Side-chain variants of a minibinder against a pentapeptide repeat-containing protein

The starting design was a helical minibinder of 88 residues, modeled against helices and loops of a pentapeptide repeat-containing protein from Alphaproteobacteria. All structures and binding effects described here were computed, not measured.

Target sequence: MPDLTSNCPACAALCCMALAFDAGPDFAFDKPAGLPCPNLTPDFGCQHFTHLEAAGFPGCVRYECKGAGQRVTQELFEGANWRDVPSLTRPMIAAFAAMRTVHEGLELLEAAARLGLPPSLEQERETLLEAYLPPAWTEASLAAFAASDTPAALRAFLPKLRDWV

Starting binder sequence: ESPRLRRLRRRWQRILNFGTPEQQLDFAEELLDAGDEESHEVAEEVLYYWRLFTRPRIEDRAMLARFERLRDRLIEQAERIRQRLAAQ

Folding the sequences together gives this model.
Amino acid sequence: MPDLTSNCPACAALCCMALAFDAGPDFAFDKPAGLPCPNLTPDFGCQHFTHLEAAGFPGCVRYECKGAGQRVTQELFEGANWRDVPSLTRPMIAAFAAMRTVHEGLELLEAAARLGLPPSLEQERETLLEAYLPPAWTEASLAAFAASDTPAALRAFLPKLRDWV
Amino acid sequence: ESPRLRRLRRRWQRILNFGTPEQQLDFAEELLDAGDEESHEVAEEVLYYWRLFTRPRIEDRAMLARFERLRDRLIEQAERIRQRLAAQ
Repeated sequence: MPDLTSNCPACAALCCMALAFDAGPDFAFDKPAGLPCPNLTPDFGCQHFTHLEAAGFPGCVRYECKGAGQRVTQELFEGANWRDVPSLTRPMIAAFAAMRTVHEGLELLEAAARLGLPPSLEQERETLLEAYLPPAWTEASLAAFAASDTPAALRAFLPKLRDWV
Repeated sequence: ESPRLRRLRRRWQRILNFGTPEQQLDFAEELLDAGDEESHEVAEEVLYYWRLFTRPRIEDRAMLARFERLRDRLIEQAERIRQRLAAQ
């Protein structure tokens, strides 16, 4: 089981680049997906980190990548970053989105383990978990996972939990 | 996946990423108010997520009671959708 807790010092600020902001209660300005946030510092920090809510960014306070950011940065891209190597921007964005899907599914499948499921549902949960926990990820296997039926299979599993949730 | 369902799931992803526990319930209520099959499907996803991950962090009894009422609505609506589909 990978670490489902963010470690932003080990990440190339992938959420600050990849995610869109819609101006309003959660973000002080609009930002297109894939464009670096203007508030990023040269070392991939945030100039408002200690006062995000007061600066108009409560959405950034609530956001959790569930460990996807550091995993993409360190495991897939070996600590490289899109600022020093701009051609990595699109590959890192794509990998981050797919790894978010993986880590969100892992979190759900782990939570479902605690529900006391009957043997048939527990077997289905374990089968899904195996698809979410291969020995290793590559850019190609993450892309294949994101395009597969597996995320839809997890969504189809959720209604079956109705009597235990 | 229809374009409408895709848009609803994108809205859910934004709320999941950046929203509050109350905003999650607001969205579920909007979806239940709409009452169609696609909205109901997303409402299920929202309320199951809320039950598994959001509820354990909530001490506000009014918010917990609101969740329980929305969950009851989800169950009742599922039966109405099932009956409507069976009549086709």

On binder helix 1, F18 lay among target L19, F27, G59 and Y63, while Q13, R14 and N17 made polar contacts with target E104, D22 and R100, respectively. On helix 3, Y48, L52 and F53 covered a largely nonpolar target surface that included L108, A111, L115 and L158. Helix 4 reached target V165. Each step mutated the running best, initially this design.

1. Predicted binding after R9N and F18L was far worse than that of the running best. Binder R9 had rested against target R155, and F18 against target L19, F27, G59 and Y63, but the variant could not be placed reliably. Leucine may fill the aromatic site poorly, although the two effects could not be separated. Neither mutation was kept.

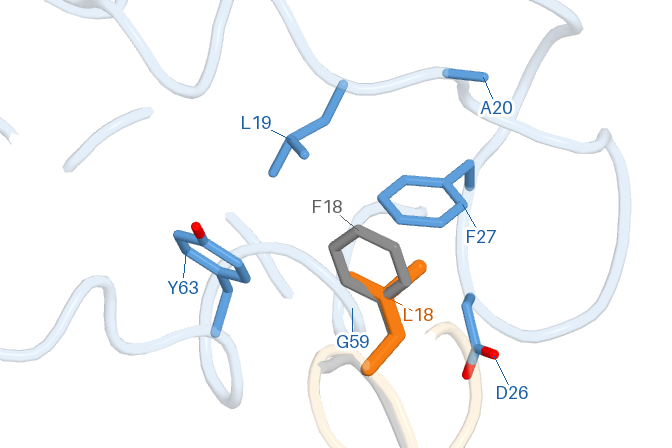
F18L, overlaid on the earlier pose near target L19, F27, G59 and Y63, with the old side chain gray, the new one orange and target residues blue. Here and below, any dashes link polar atoms that lie close in one sampled model; the text follows the consensus of the predictions, so the two can differ.

2. It seemed from the model that G19K left affinity lower. In the binder loop, the backbone of G19 had hydrogen-bonded to target R62, whereas lysine formed a salt bridge with target D26. Glycine may permit a backbone shape worth more than the added charge pair, and it was retained.

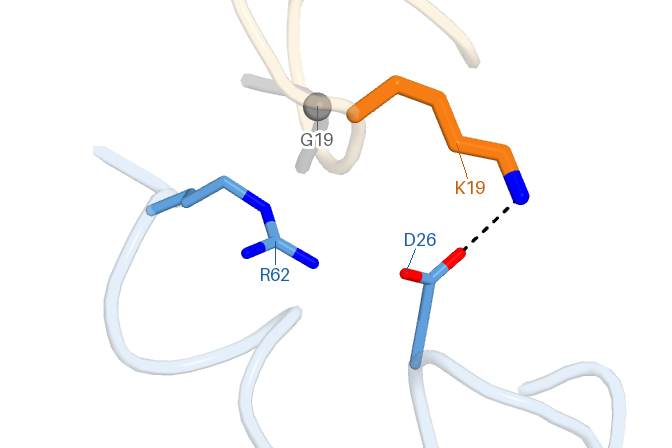
G19K with target D26 and R62.

3. The mutation modeled here was R9G, and it appeared to impair binding. Glycine gave up the packing against target R155, and binder R14 lost its hydrogen bond to the backbone of target A20. Relief from neighboring positive charges probably did not offset the lost packing and glycine's tendency to loosen a helix. R9 stayed.

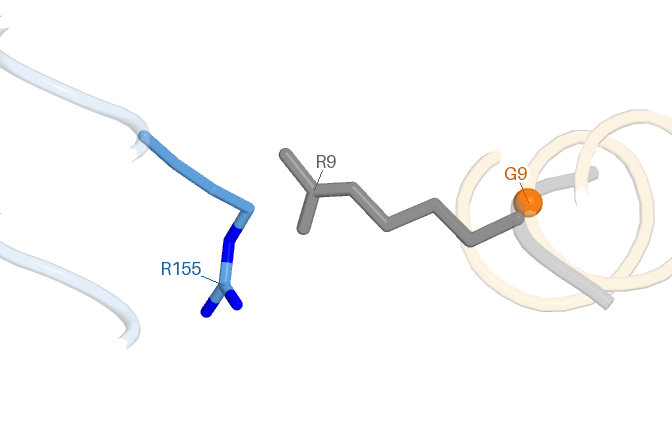
R9G beside target R155.

4. The predicted change in binding for F18Y with R51L was a large decrease. Binder Y18 kept the phenylalanine's neighbors and hydrogen-bonded to the backbone of target A20, while binder R14 lost its own bond there. L51, like the arginine, lay against target V165. The hydroxyl may have competed with R14, but the contacts did not explain so large a loss or assign it to one mutation. Both were dropped.

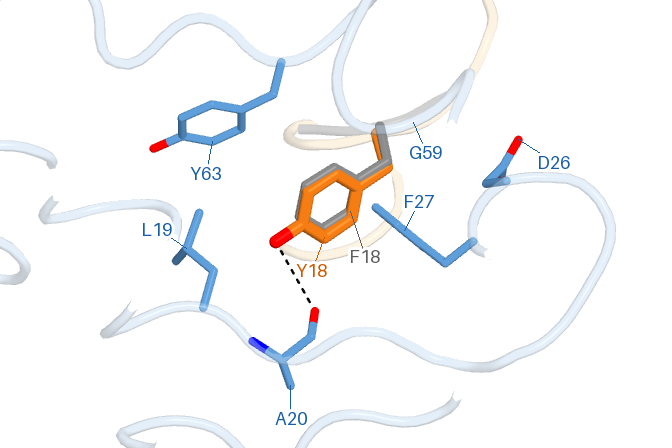
F18Y among target L19, A20, F27, G59 and Y63.

5. Swapped into the running best, R71F greatly boosted predicted binding. On binder helix 4, R71 had hydrogen-bonded to the backbone of target V165, which the phenylalanine only grazed. Elsewhere, binder E45 gained a salt bridge with target R155, and binder Y48 gained contact with target P159. The benefit may therefore have been indirect, through better seating of helix 3. This variant became the running best.

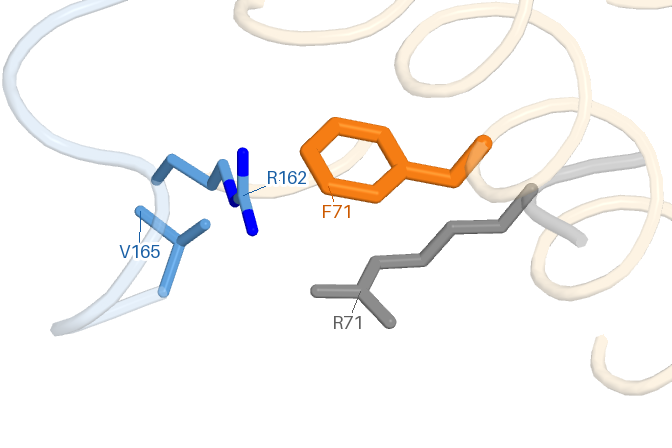
R71F near target R162 and V165.

6. The computed effect of L16R with F18Y on affinity was detrimental. Binder L16 had scarcely reached target E104; arginine formed a salt bridge with it, while binder Q13 lost its hydrogen bond to the same residue. Y18 lacked the phenylalanine's contact with target L19. Either loss could have contributed, and the pair was set aside.

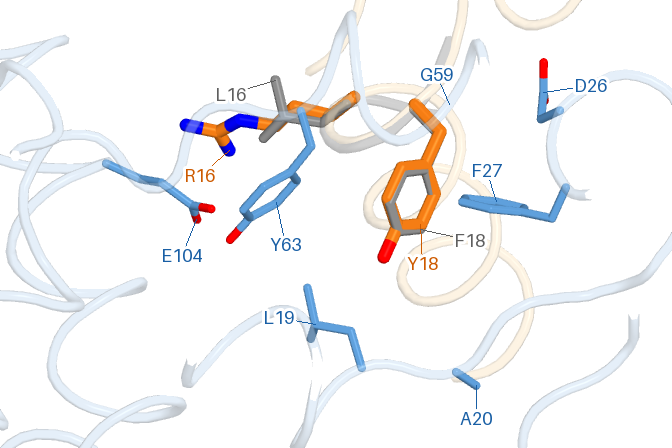
L16R and F18Y with target L19, F27, Y63 and E104.

7. Modeled binding after R9N and L52G was far worse than that of the running best. The mutations removed packing against target R155 and L115, respectively, and the binder shifted. It made new contacts with target R162 but lost the hydrogen bonds from helix 1 to target R100 and E104. Shortening both side chains plausibly unseated it, and neither mutation was carried forward.

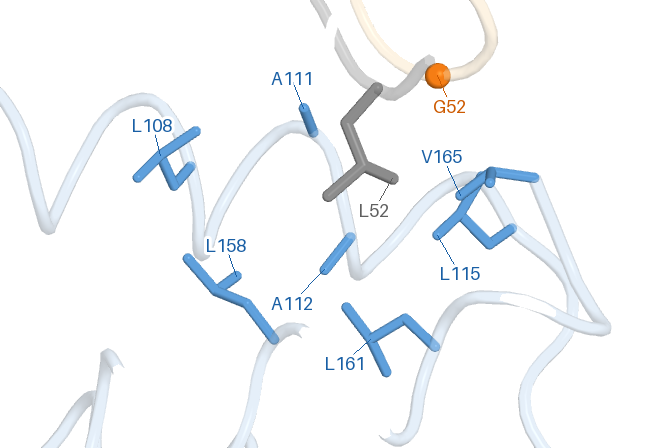
L52G facing target L108, A111, L115 and V165.

8. L52R seemed to leave predicted affinity far lower. Binder L52 had lain against target L115, and with arginine there the model found no dependable placement. A long, charged side chain was probably ill suited to this nonpolar patch, so the leucine remained.

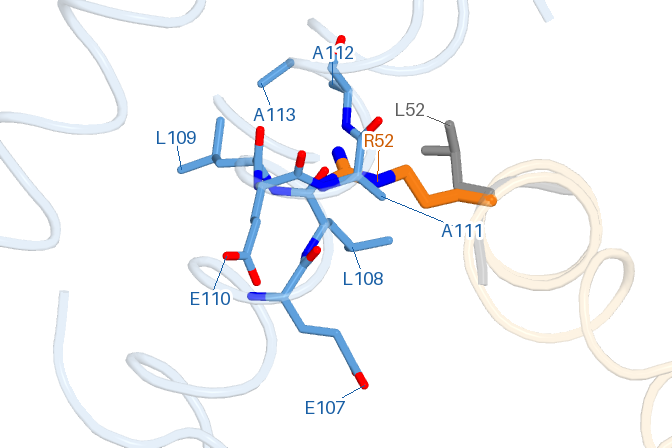
L52R, overlaid on the earlier pose near target E107, L108, A111 and A112.

9. E45R and L52F were modeled together and appeared to impair binding severely. Binder E45 had paired with target R155 and binder L52 had touched target L115, but the variant's position was too uncertain to assign contacts. Charge repulsion at position 45 and crowding at position 52 were both plausible causes. The pair was discarded.

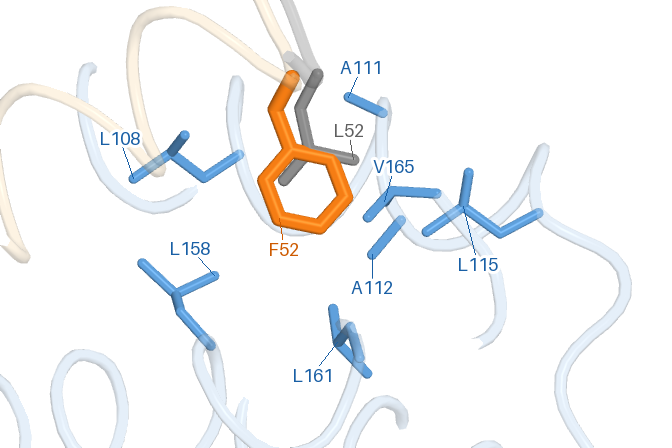
L52F among target L108, A111, L115, L158 and L161.

10. For R9E, the computed change in binding was a decrease. Glutamate replaced a like-charge contact with a salt bridge to target R155, but binder E45 lost its own bridge to that residue. The new pair apparently displaced an existing one while sacrificing the arginine's packing. R9 was again retained.

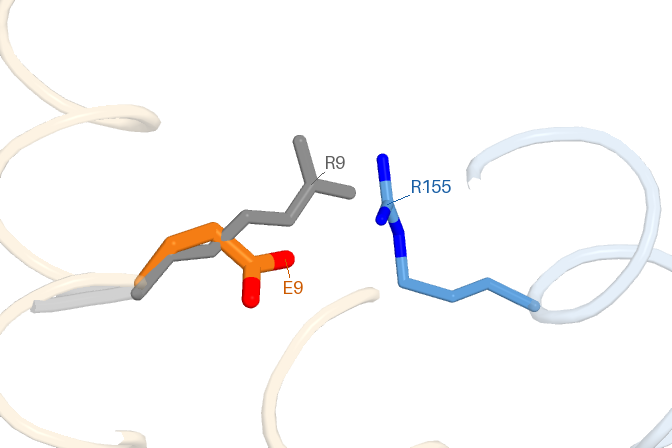
R9E beside target R155.

11. Introduced into the running best, Q13R did not appreciably alter predicted binding. A hydrogen bond to target E104 became a salt bridge, but the arginine also approached the positive charge of target R100. The two effects may have canceled, and Q13 was kept.

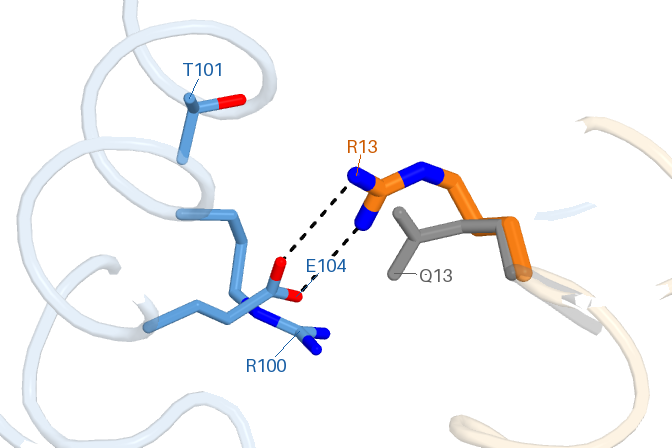
Q13R with target R100, T101 and E104.

12. Essentially no effect on affinity was expected from I75V. Both side chains rested against target R162 from binder helix 4, suggesting that isoleucine's extra carbon added little. The running best was unchanged.

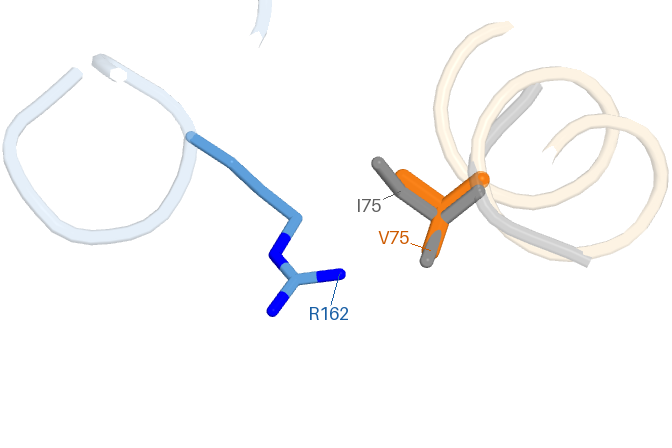
I75V beside target R162.

13. Predicted binding after L16F and N17D was better than that of the running best. Where binder L16 had only brushed target E104, phenylalanine lay against both K66 and E104 of the target. Binder D17 kept the contact with target Y63 and turned a hydrogen bond to target R100 into a salt bridge, despite the nearby negative charge of target E104. Added packing, charge pairing or both may have helped, and the two mutations were carried forward together.

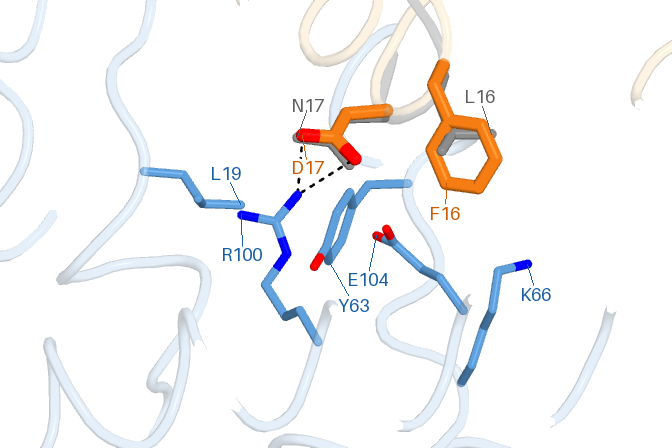
L16F and N17D with target Y63, K66, R100 and E104.

14. It seemed that F16K with A43L left modeled affinity about where it was. Lysine exchanged the ring's packing for a salt bridge with target E104, and the backbone of binder G19 gained a hydrogen bond to target R62. Binder position 43 made no lasting target contact with either side chain. Position 16 thus appeared not to require a ring, although F16K was not tested alone. Neither mutation was adopted.

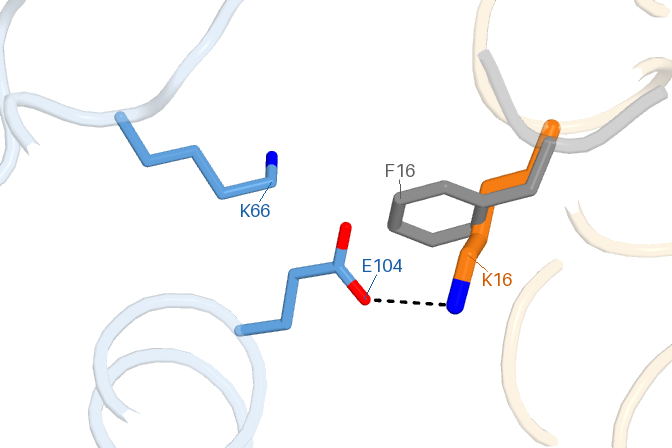
F16K near target K66 and E104.

15. When R51A was modeled, it appeared to leave binding largely unaffected. Alanine lost the arginine's hydrogen bond to the backbone of target V165 but still touched that residue. Binder Y48, L52 and F71 gained contacts with target L161, A111 and V165, respectively, which may have compensated. R51 stayed.

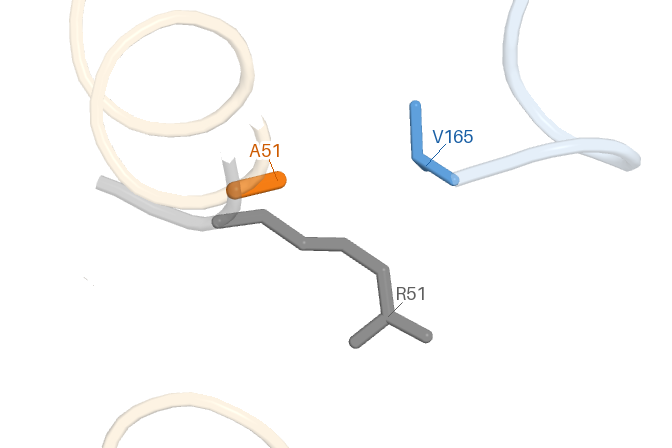
R51A beside target V165.

16. The predicted change in binding for F53I was an increase. Isoleucine kept the contacts with target E107 and L108 and gave up that with target A111. Binder Y48 and L52 lost contact with target V165, binder F71 gained it, and Y48 reached target L161. The smaller side chain may have let helix 3 settle more favorably. This variant became the running best.

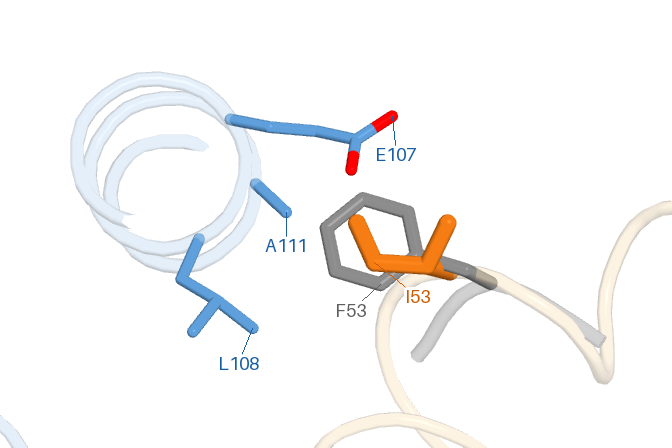
F53I with target E107, L108 and A111.

17. The expected effect of R51A on affinity, now alongside I53, was negligible. Alanine touched target V165 as arginine had, and binder Y48 and L52 regained contact with that residue. The long, charged side chain again seemed dispensable, but the mutation was not adopted.

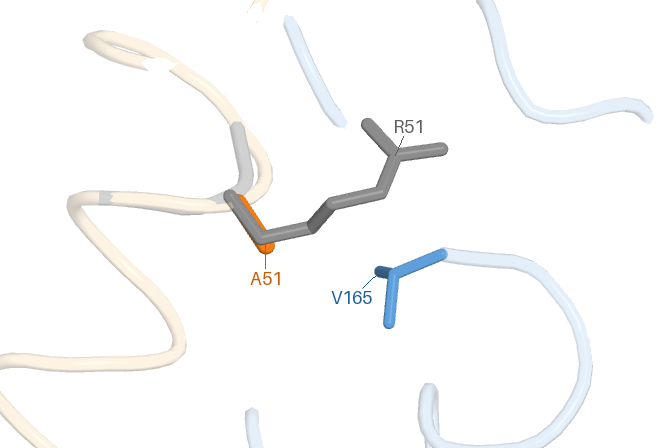
R51A with target V165.

The best design overall was that of step 16, carrying L16F, N17D, F53I and R71F. Its predicted binding was far better than that of the start, and its interface was modeled with confidence.

Final binder sequence: ESPRLRRLRRRWQRIFDFGTPEQQLDFAEELLDAGDEESHEVAEEVLYYWRLITRPRIEDRAMLARFERLFDRLIEQAERIRQRLAAQ

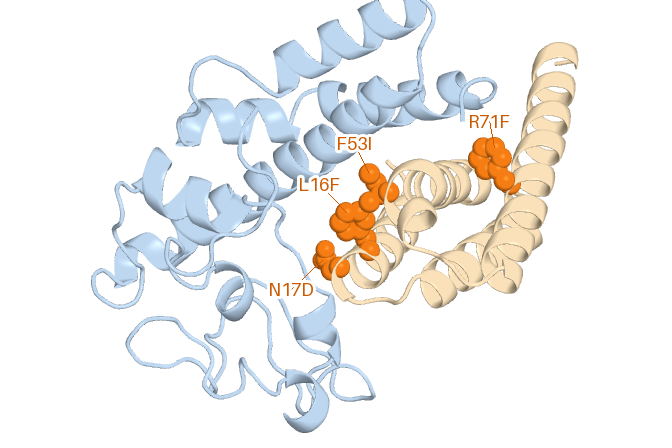
The whole final complex, with the target pale blue, the binder pale orange and the side chains that differ from the start as orange spheres.

Taken together, the predictions favored a binder that engaged two regions of this target. On helix 1, they favored F18 in the site lined by target L19, F27, G59 and Y63, followed by glycine at position 19. Leucine and tyrosine at position 18 occurred only in poorer variants, though always with a second mutation. Binder F16 and D17 were favored as a pair against target K66, R100 and E104, with lysine apparently tolerated at 16 and either glutamine or arginine at 13. At binder position 9, arginine was preferred to glycine or glutamate, despite its proximity to target R155.

In the second region, the predictions favored closely fitted nonpolar side chains: leucine at binder position 52 against target L108, A111 and L115, isoleucine over phenylalanine at 53, and especially phenylalanine over arginine at 71, near target V165. Binder Y48 and the salt bridge from binder E45 to target R155 accompanied these contacts, while positions 51 and 75 tolerated smaller residues. The predictions argued against arginine at position 52 and, less directly, glycine or phenylalanine there. They also gave no advantage to salt bridges at positions 9 and 19, which came at the cost of existing contacts.